Student: The target is a Rhizobium protein containing an RNA polymerase sigma-70 region 4 domain, and the site is mostly helical. Its sequence is: MTASKASRNVVIERKRREGATLAALAEEFGVSQSTISQILAKQEKNRRAIKRRLEAPLRRVTKPYGGQ

The starting binder is an antibody Fv: VH: QVQLLESGGKLVKPGGSLRLSCAASGFTFSDYYMIWIRQAPGKGLEWISYINKDGSEIIYADSLMGRFTISRDNAKNSLYLQMNSLRTEDTAVYYCARLPPQPLDEDDRPHIIRHWGQGTLVTVSS VL: DIVMTQSPLSLPVTPGEPASISCRSSQSLLNSNGNNNLEWYLQKPGQSPQLLIYLASMRLSGVPDRFSGSGSGTDFTLKISRVEAEDAGVYYCMQSLQLPLTFGGGTKVEIK

Predicted complex (target, then binder):
Amino acid sequence: MTASKASRNVVIERKRREGATLAALAEEFGVSQSTISQILAKQEKNRRAIKRRLEAPLRRVTKPYGGQ
Amino acid sequence: QVQLLESGGKLVKPGGSLRLSCAASGFTFSDYYMIWIRQAPGKGLEWISYINKDGSEIIYADSLMGRFTISRDNAKNSLYLQMNSLRTEDTAVYYCARLPPQPLDEDDRPHIIRHWGQGTLVTVSS
Amino acid sequence: DIVMTQSPLSLPVTPGEPASISCRSSQSLLNSNGNNNLEWYLQKPGQSPQLLIYLASMRLSGVPDRFSGSGSGTDFTLKISRVEAEDAGVYYCMQSLQLPLTFGGGTKVEIK
């Protein structure tokens, strides 16, 4: 993703959090509502993955050895 | 849960050497990249070294001038910092810290520090 | 190296009032994945730093919602909506985009 698209997508996410509808964002940024929805879903998936890696308990601790 | 405990900090004379240890528990140590960060008394935070899971990638802050060596022993859940040719400006509290588990995609590797040890004080003085 | 500049250096605050801390980076912290790689830490007296905010605006679980982060690119702000006595300490911003990891100089928040 280019720096210009990264900047656009950050603004889209911020305005969505502030209450903008998908329709309003699509009109403002000159793309389809489906494109807005895909941008938001990809960013949410990425942030969820980072949060999981940062905050989750350790996977290996949940696989007790040898007795399972 | 996740615990990091540094040890080995003490008073040493300039030119001396010292080895710090960081004992890890509560997580699978070998899955994580580790770093050392230091803080001179009354000063800010300075990252100093980084090591990947198996020690095949190691990076140092330029300010160390080749005097420090980071290493790890995954069988002992331990991280080490060998410090040589110590100078008074190396006086600091030394923290070990854990980075998030690293994904295969390098673009998704933010170096976010959540878990810090309690620190160990190294004093370099005559 | 990415230089991180914080202001103010010292911030005396009356309990219950808001506080705002600024952090500026010498280059954009926006990564190609759409994240601003900026973290906020609090170091209480005698303690190691603790993470409050990551990726500029993500609050770590367990951190009170009176803490909020905002900003993008090179300009970032940490806000505390109603400062409490336990919020005293030194606040640091850090960029997590690239090595060397670099920190702001710190903002000492004192309760008056």

How should I read the results?

Tutor: Every structure and outcome here is computed, not measured. Binder residues carry H: or L: for the heavy or light chain, and target residues have no prefix. Numbering runs sequentially along each chain. The template is the best design so far.

Student: What does H:P110I, in CDR-H3, do?

Tutor: It is predicted to improve binding and becomes the template. The starting antibody cannot be placed reliably, whereas this design docks with H:I110 against target R53. Isoleucine may suit the arginine's hydrocarbon stem, or removing proline may free the loop.

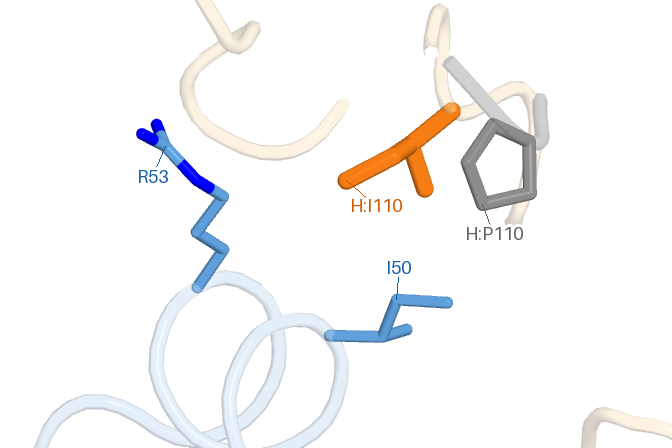
H:P110I near target I50 and R53, with the old binder overlaid on the new pose (old side chain gray, new orange, target blue). Only one of the repeated predictions is pictured each time, with dashes for its possible hydrogen bonds; the description keeps to bonds found in a majority of the models.

Student: And H:R114D, in the same loop?

Tutor: That is predicted to destabilize the complex. H:R114 lies against target L54 and hydrogen-bonds to its backbone; with aspartate, the pose becomes uncertain. A short acid probably replaces neither arginine's reach nor its hydrogen-bond donors.

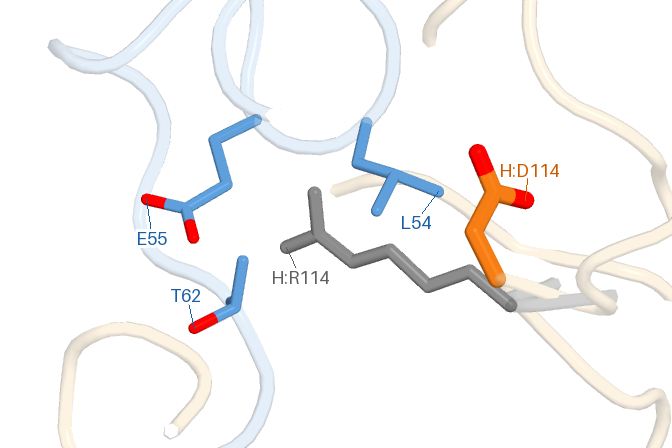
H:R114D with target L54, E55 and T62.

Student: What about L:G34E, in CDR-L1?

Tutor: Predicted binding is about the same, so the template stays. Glycine only grazes the target, while glutamate packs against and hydrogen-bonds to N9 and Q43. The L:L55 backbone also gains a bond to R47. Burying a charge may offset these gains.

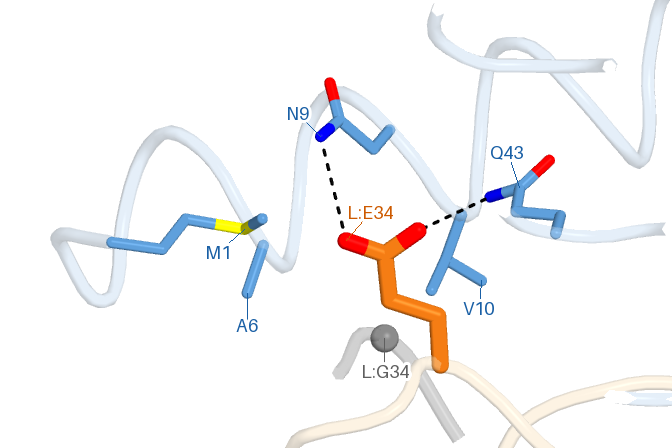
L:G34E among target M1, A6, N9, V10 and Q43.

Student: How does L:N33T, next door, fare?

Tutor: The modelled interaction is essentially unchanged. Asparagine rests on target N46, while threonine merely brushes M1, Q43 and N46, suggesting that this packing contributes little.

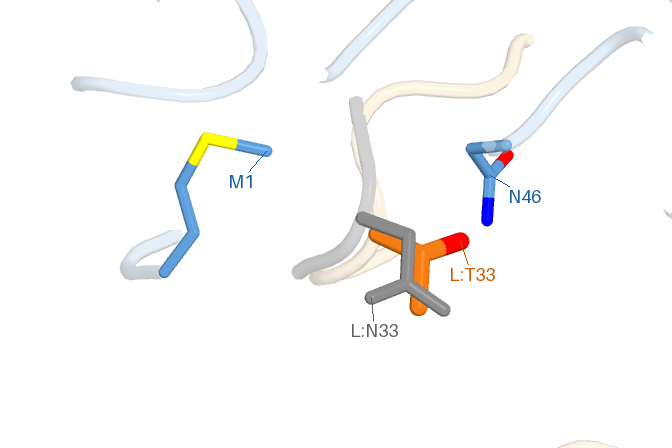
L:N33T beside target M1 and N46.

Student: And a hydrophobic residue there, L:N33I?

Tutor: It is expected to bind about as well as the template. Isoleucine sits against N46 as asparagine does, so the amide seems dispensable. Neither mutation is kept.

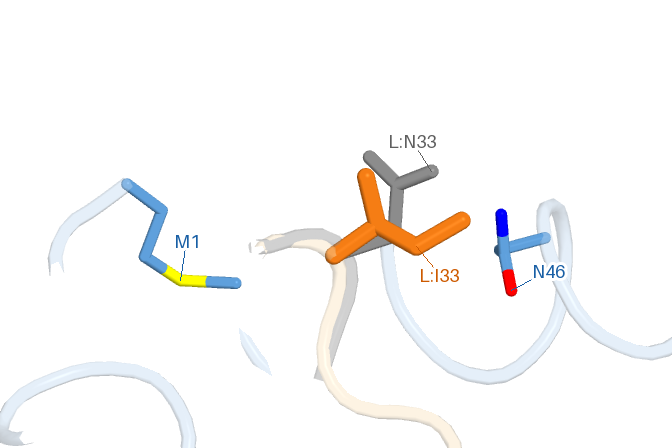
L:N33I beside target M1 and N46.

Student: What happens with H:I110R plus L:S32Y and L:G34A in CDR-L1?

Tutor: Together they are predicted to impair binding. In the template, H:I110 meets R53 and the two light-chain residues skim the target; this design has no dependable pose. Arginine might repel R53, or the larger CDR-L1 residues might crowd the site, but their effects cannot be separated.

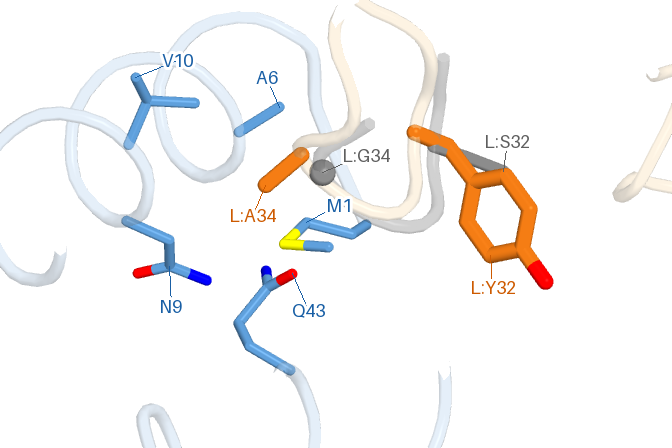
L:G34A and L:S32Y near target M1, A6, N9, V10 and Q43.

Student: How about H:P100R and H:Q102L in CDR-H3, with L:N36T in CDR-L1?

Tutor: The modelled interaction gets weaker, and the docking is uncertain. Beforehand, H:P100 rests on L54, the H:Q102 backbone bonds to R53, and L:N36 hardly reaches V10. A reshaped CDR-H3 is plausible, though no single mutation can be blamed.

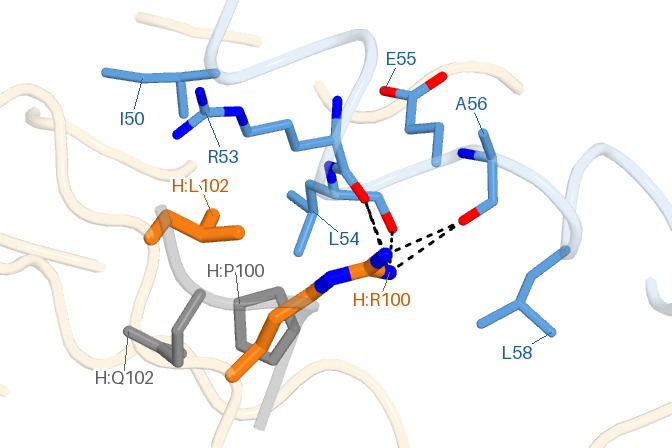
H:P100R and H:Q102L with target residues including I50, R53 and L54.

Student: What does the framework mutation L:Y54K do?

Tutor: It is predicted to destabilize the complex greatly. The tyrosine lies across target K51, L54 and E55 and hydrogen-bonds to E55. Lysine could in principle pair with E55, yet no reliable pose emerges, perhaps because the ring's broad surface is missing.

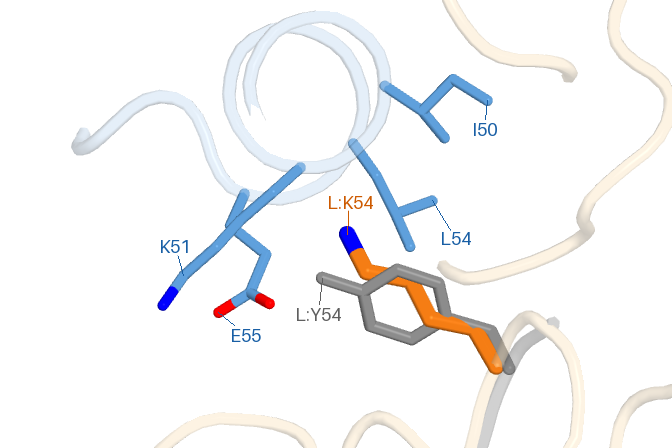
L:Y54K overlaid on the template's pose, with target I50, K51, L54 and E55.

Student: And L:Y54H, which has a ring?

Tutor: This too is expected to be a much weaker binder, with no settled placement. The smaller, more polar histidine probably cannot both cover that patch and reach E55 as tyrosine's hydroxyl does.

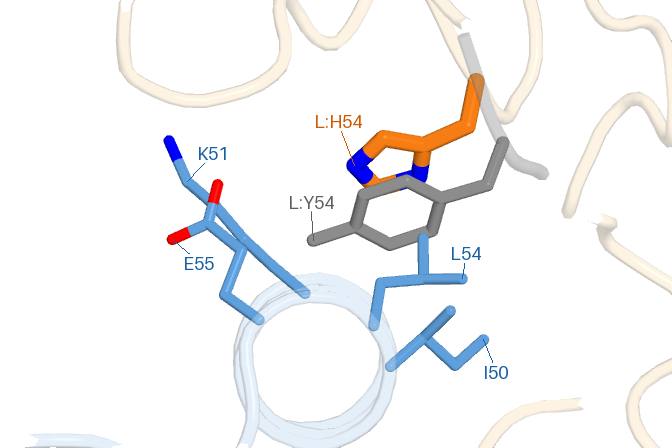
L:Y54H with target I50, K51, L54 and E55.

Student: What about L:S57Y, in CDR-L2?

Tutor: Predicted stability hardly moves, and the mutation is not kept. Serine just brushes R47, whereas tyrosine leans on R17, and the L:G34 backbone gains hydrogen bonds to Q43 and R47. Extra contacts need not bring a net benefit.

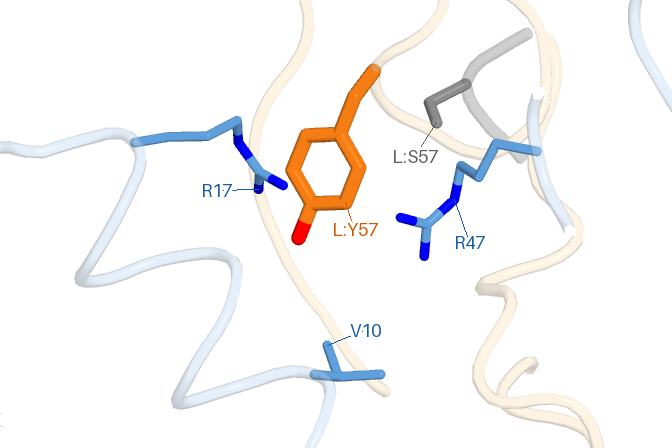
L:S57Y near target V10, R17 and R47.

Student: And L:L60P, further along that loop?

Tutor: It is predicted to impair binding. Leucine lies against target E55, and the proline design cannot be placed with confidence. Proline may remove that packing or distort the loop.

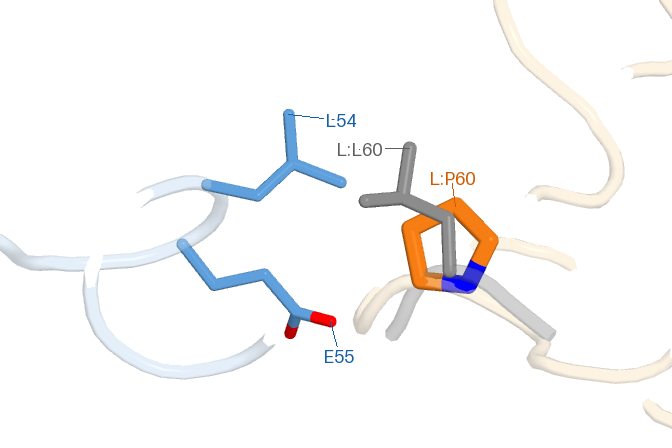
L:L60P beside target L54 and E55.

Student: What comes of combining H:H111R in CDR-H3 with L:G34E and L:S57T?

Tutor: The combination is predicted to stabilize the complex, and all three enter the template. Unlike glycine, L:E34 hydrogen-bonds to N9 and Q43. L:S57T trades a glancing contact with R47 for one with R17, and neither residue at H:111 touches the target consistently. Elsewhere, H:I110 gains packing with I50, and N46 bonds to the L:N33 backbone instead of L:N35. Since L:G34E alone is neutral, the credit stays with the set.

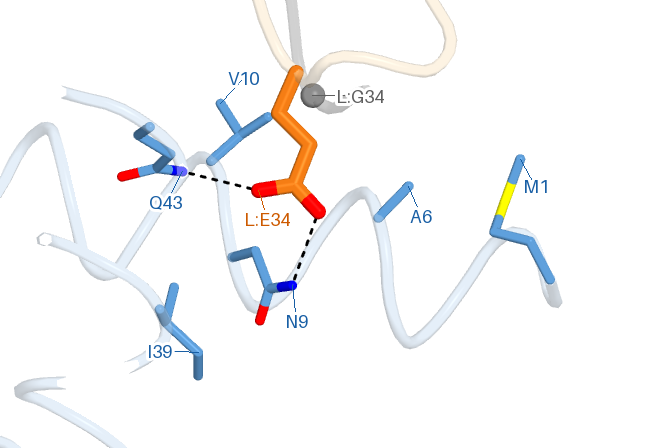
L:G34E among target M1, A6, N9, V10, I39 and Q43.

Student: How does L:L30V, in CDR-L1, fare?

Tutor: The modelled interaction gets much stronger, making this the template. Both side chains sit on target A6 and V10. Framework L:S72 gains a hydrogen bond to R14, while H:P101 loses its packing with R53, and L:N33 with N46. The shorter valine may let the light chain settle better, although the contacts alone do not explain so large a gain.

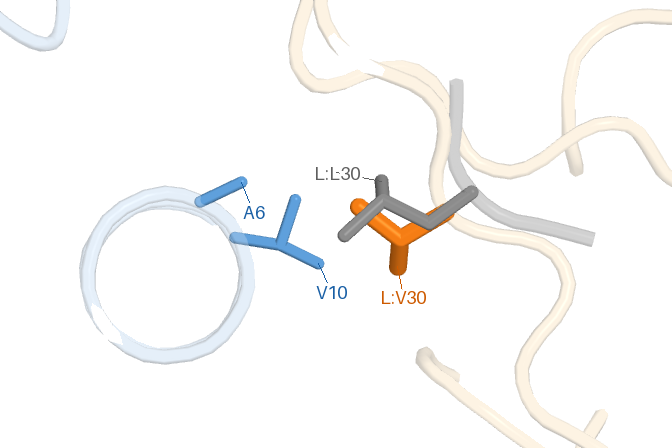
L:L30V against target A6 and V10.

Student: What does L:N33L do on this template?

Tutor: Expected binding stays level, so asparagine remains. Leucine keeps the backbone bond to N46 and adds packing there. As with threonine and isoleucine, the side chain seems to matter little.

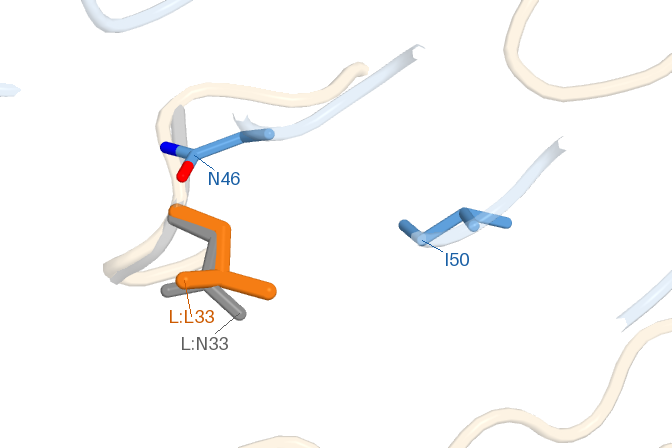
L:N33L near target N46 and I50.

Student: And L:V30Q?

Tutor: It is predicted to impair binding severely. Glutamine still meets V10 but no longer A6. Also lost are the L:S72 bond to R14, L:T57 packing against R17, and the L:N33 backbone bond to N46, though N46 regains packing with L:N33 and a bond to L:N35. A longer, polar residue probably fits this nonpolar patch poorly and shifts the light chain.

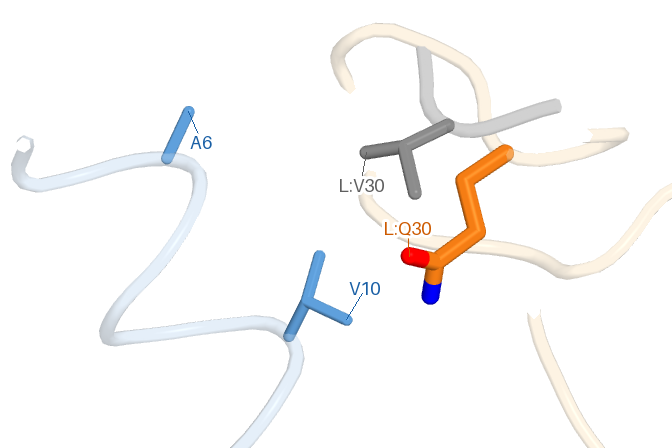
L:V30Q against target A6 and V10.

Student: What about H:Y33D, in CDR-H1?

Tutor: The complex is predicted to be about as stable as before, and the template stands. Neither residue makes lasting contact with the target, which probably explains the tolerance.

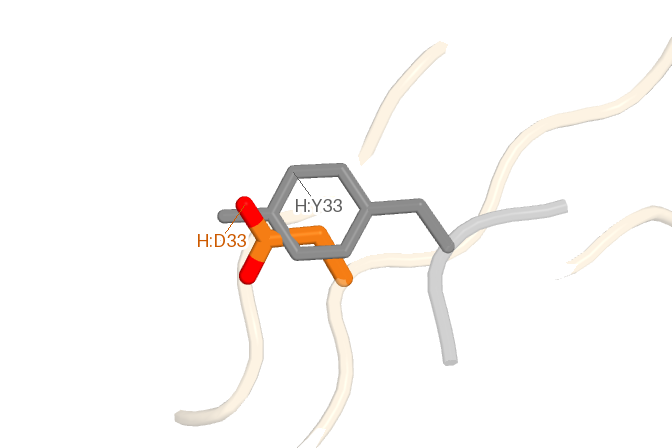
H:Y33D, with no target residue near enough to draw.

Student: And H:I112Y, in CDR-H3?

Tutor: That design is expected to be a far weaker binder. Isoleucine nestles against target L54, while tyrosine leaves the pose unresolved. Its ring may be too bulky for the space.

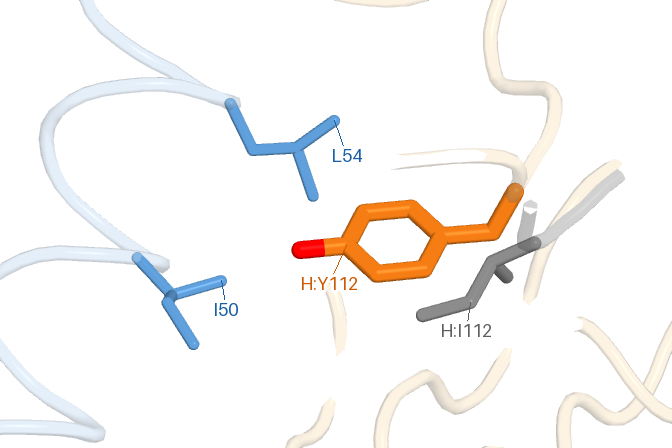
H:I112Y beside target I50 and L54.

Student: Which design is best overall?

Tutor: The one carrying H:P110I, H:H111R, L:L30V, L:G34E and L:S57T. It has a confidently modelled interface and is expected to be a much stronger binder than the start: VH: QVQLLESGGKLVKPGGSLRLSCAASGFTFSDYYMIWIRQAPGKGLEWISYINKDGSEIIYADSLMGRFTISRDNAKNSLYLQMNSLRTEDTAVYYCARLPPQPLDEDDRIRIIRHWGQGTLVTVSS VL: DIVMTQSPLSLPVTPGEPASISCRSSQSLVNSNENNNLEWYLQKPGQSPQLLIYLATMRLSGVPDRFSGSGSGTDFTLKISRVEAEDAGVYYCMQSLQLPLTFGGGTKVEIK

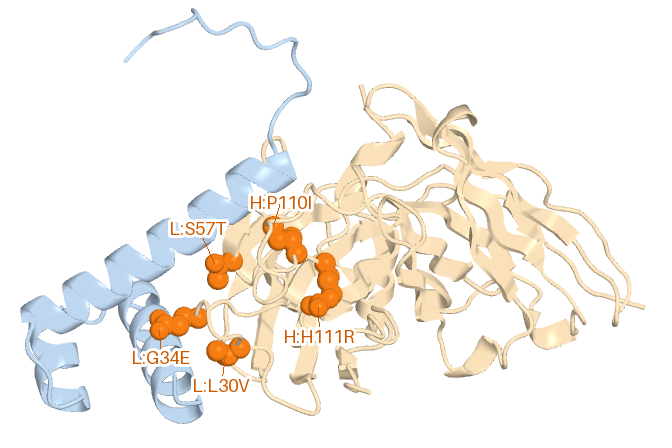
The final complex, with the target pale blue, the binder pale orange and the mutated side chains as orange spheres.

Student: So what does this target want from a binder?

Tutor: The predictions favor compact nonpolar packing around target I50, R53 and L54, supplied by H:I110, H:I112, the CDR-H3 prolines and L:L55. Hydrogen bonds run from H:R114 to the L54 backbone, and from R53 to the CDR-H3 backbone. Alongside, they favor tyrosine at L:54, spanning K51, L54 and E55, with L:L60 and L:S61 also meeting E55.

Near the target's N-terminus, they favor a small hydrophobic residue, valine, at L:30 against A6 and V10. Hydrogen bonds surround it, from L:E34 to N9 and Q43, L:T57 to R17 and L:S72 to R14, though none is shown to help alone. L:33 and H:33 tolerate the replacements tried.

The predictions argue against glutamine at L:30, lysine or histidine at L:54, proline at L:60, tyrosine at H:112 and aspartate at H:114. Preserving a close fit appears to matter more than adding contacts.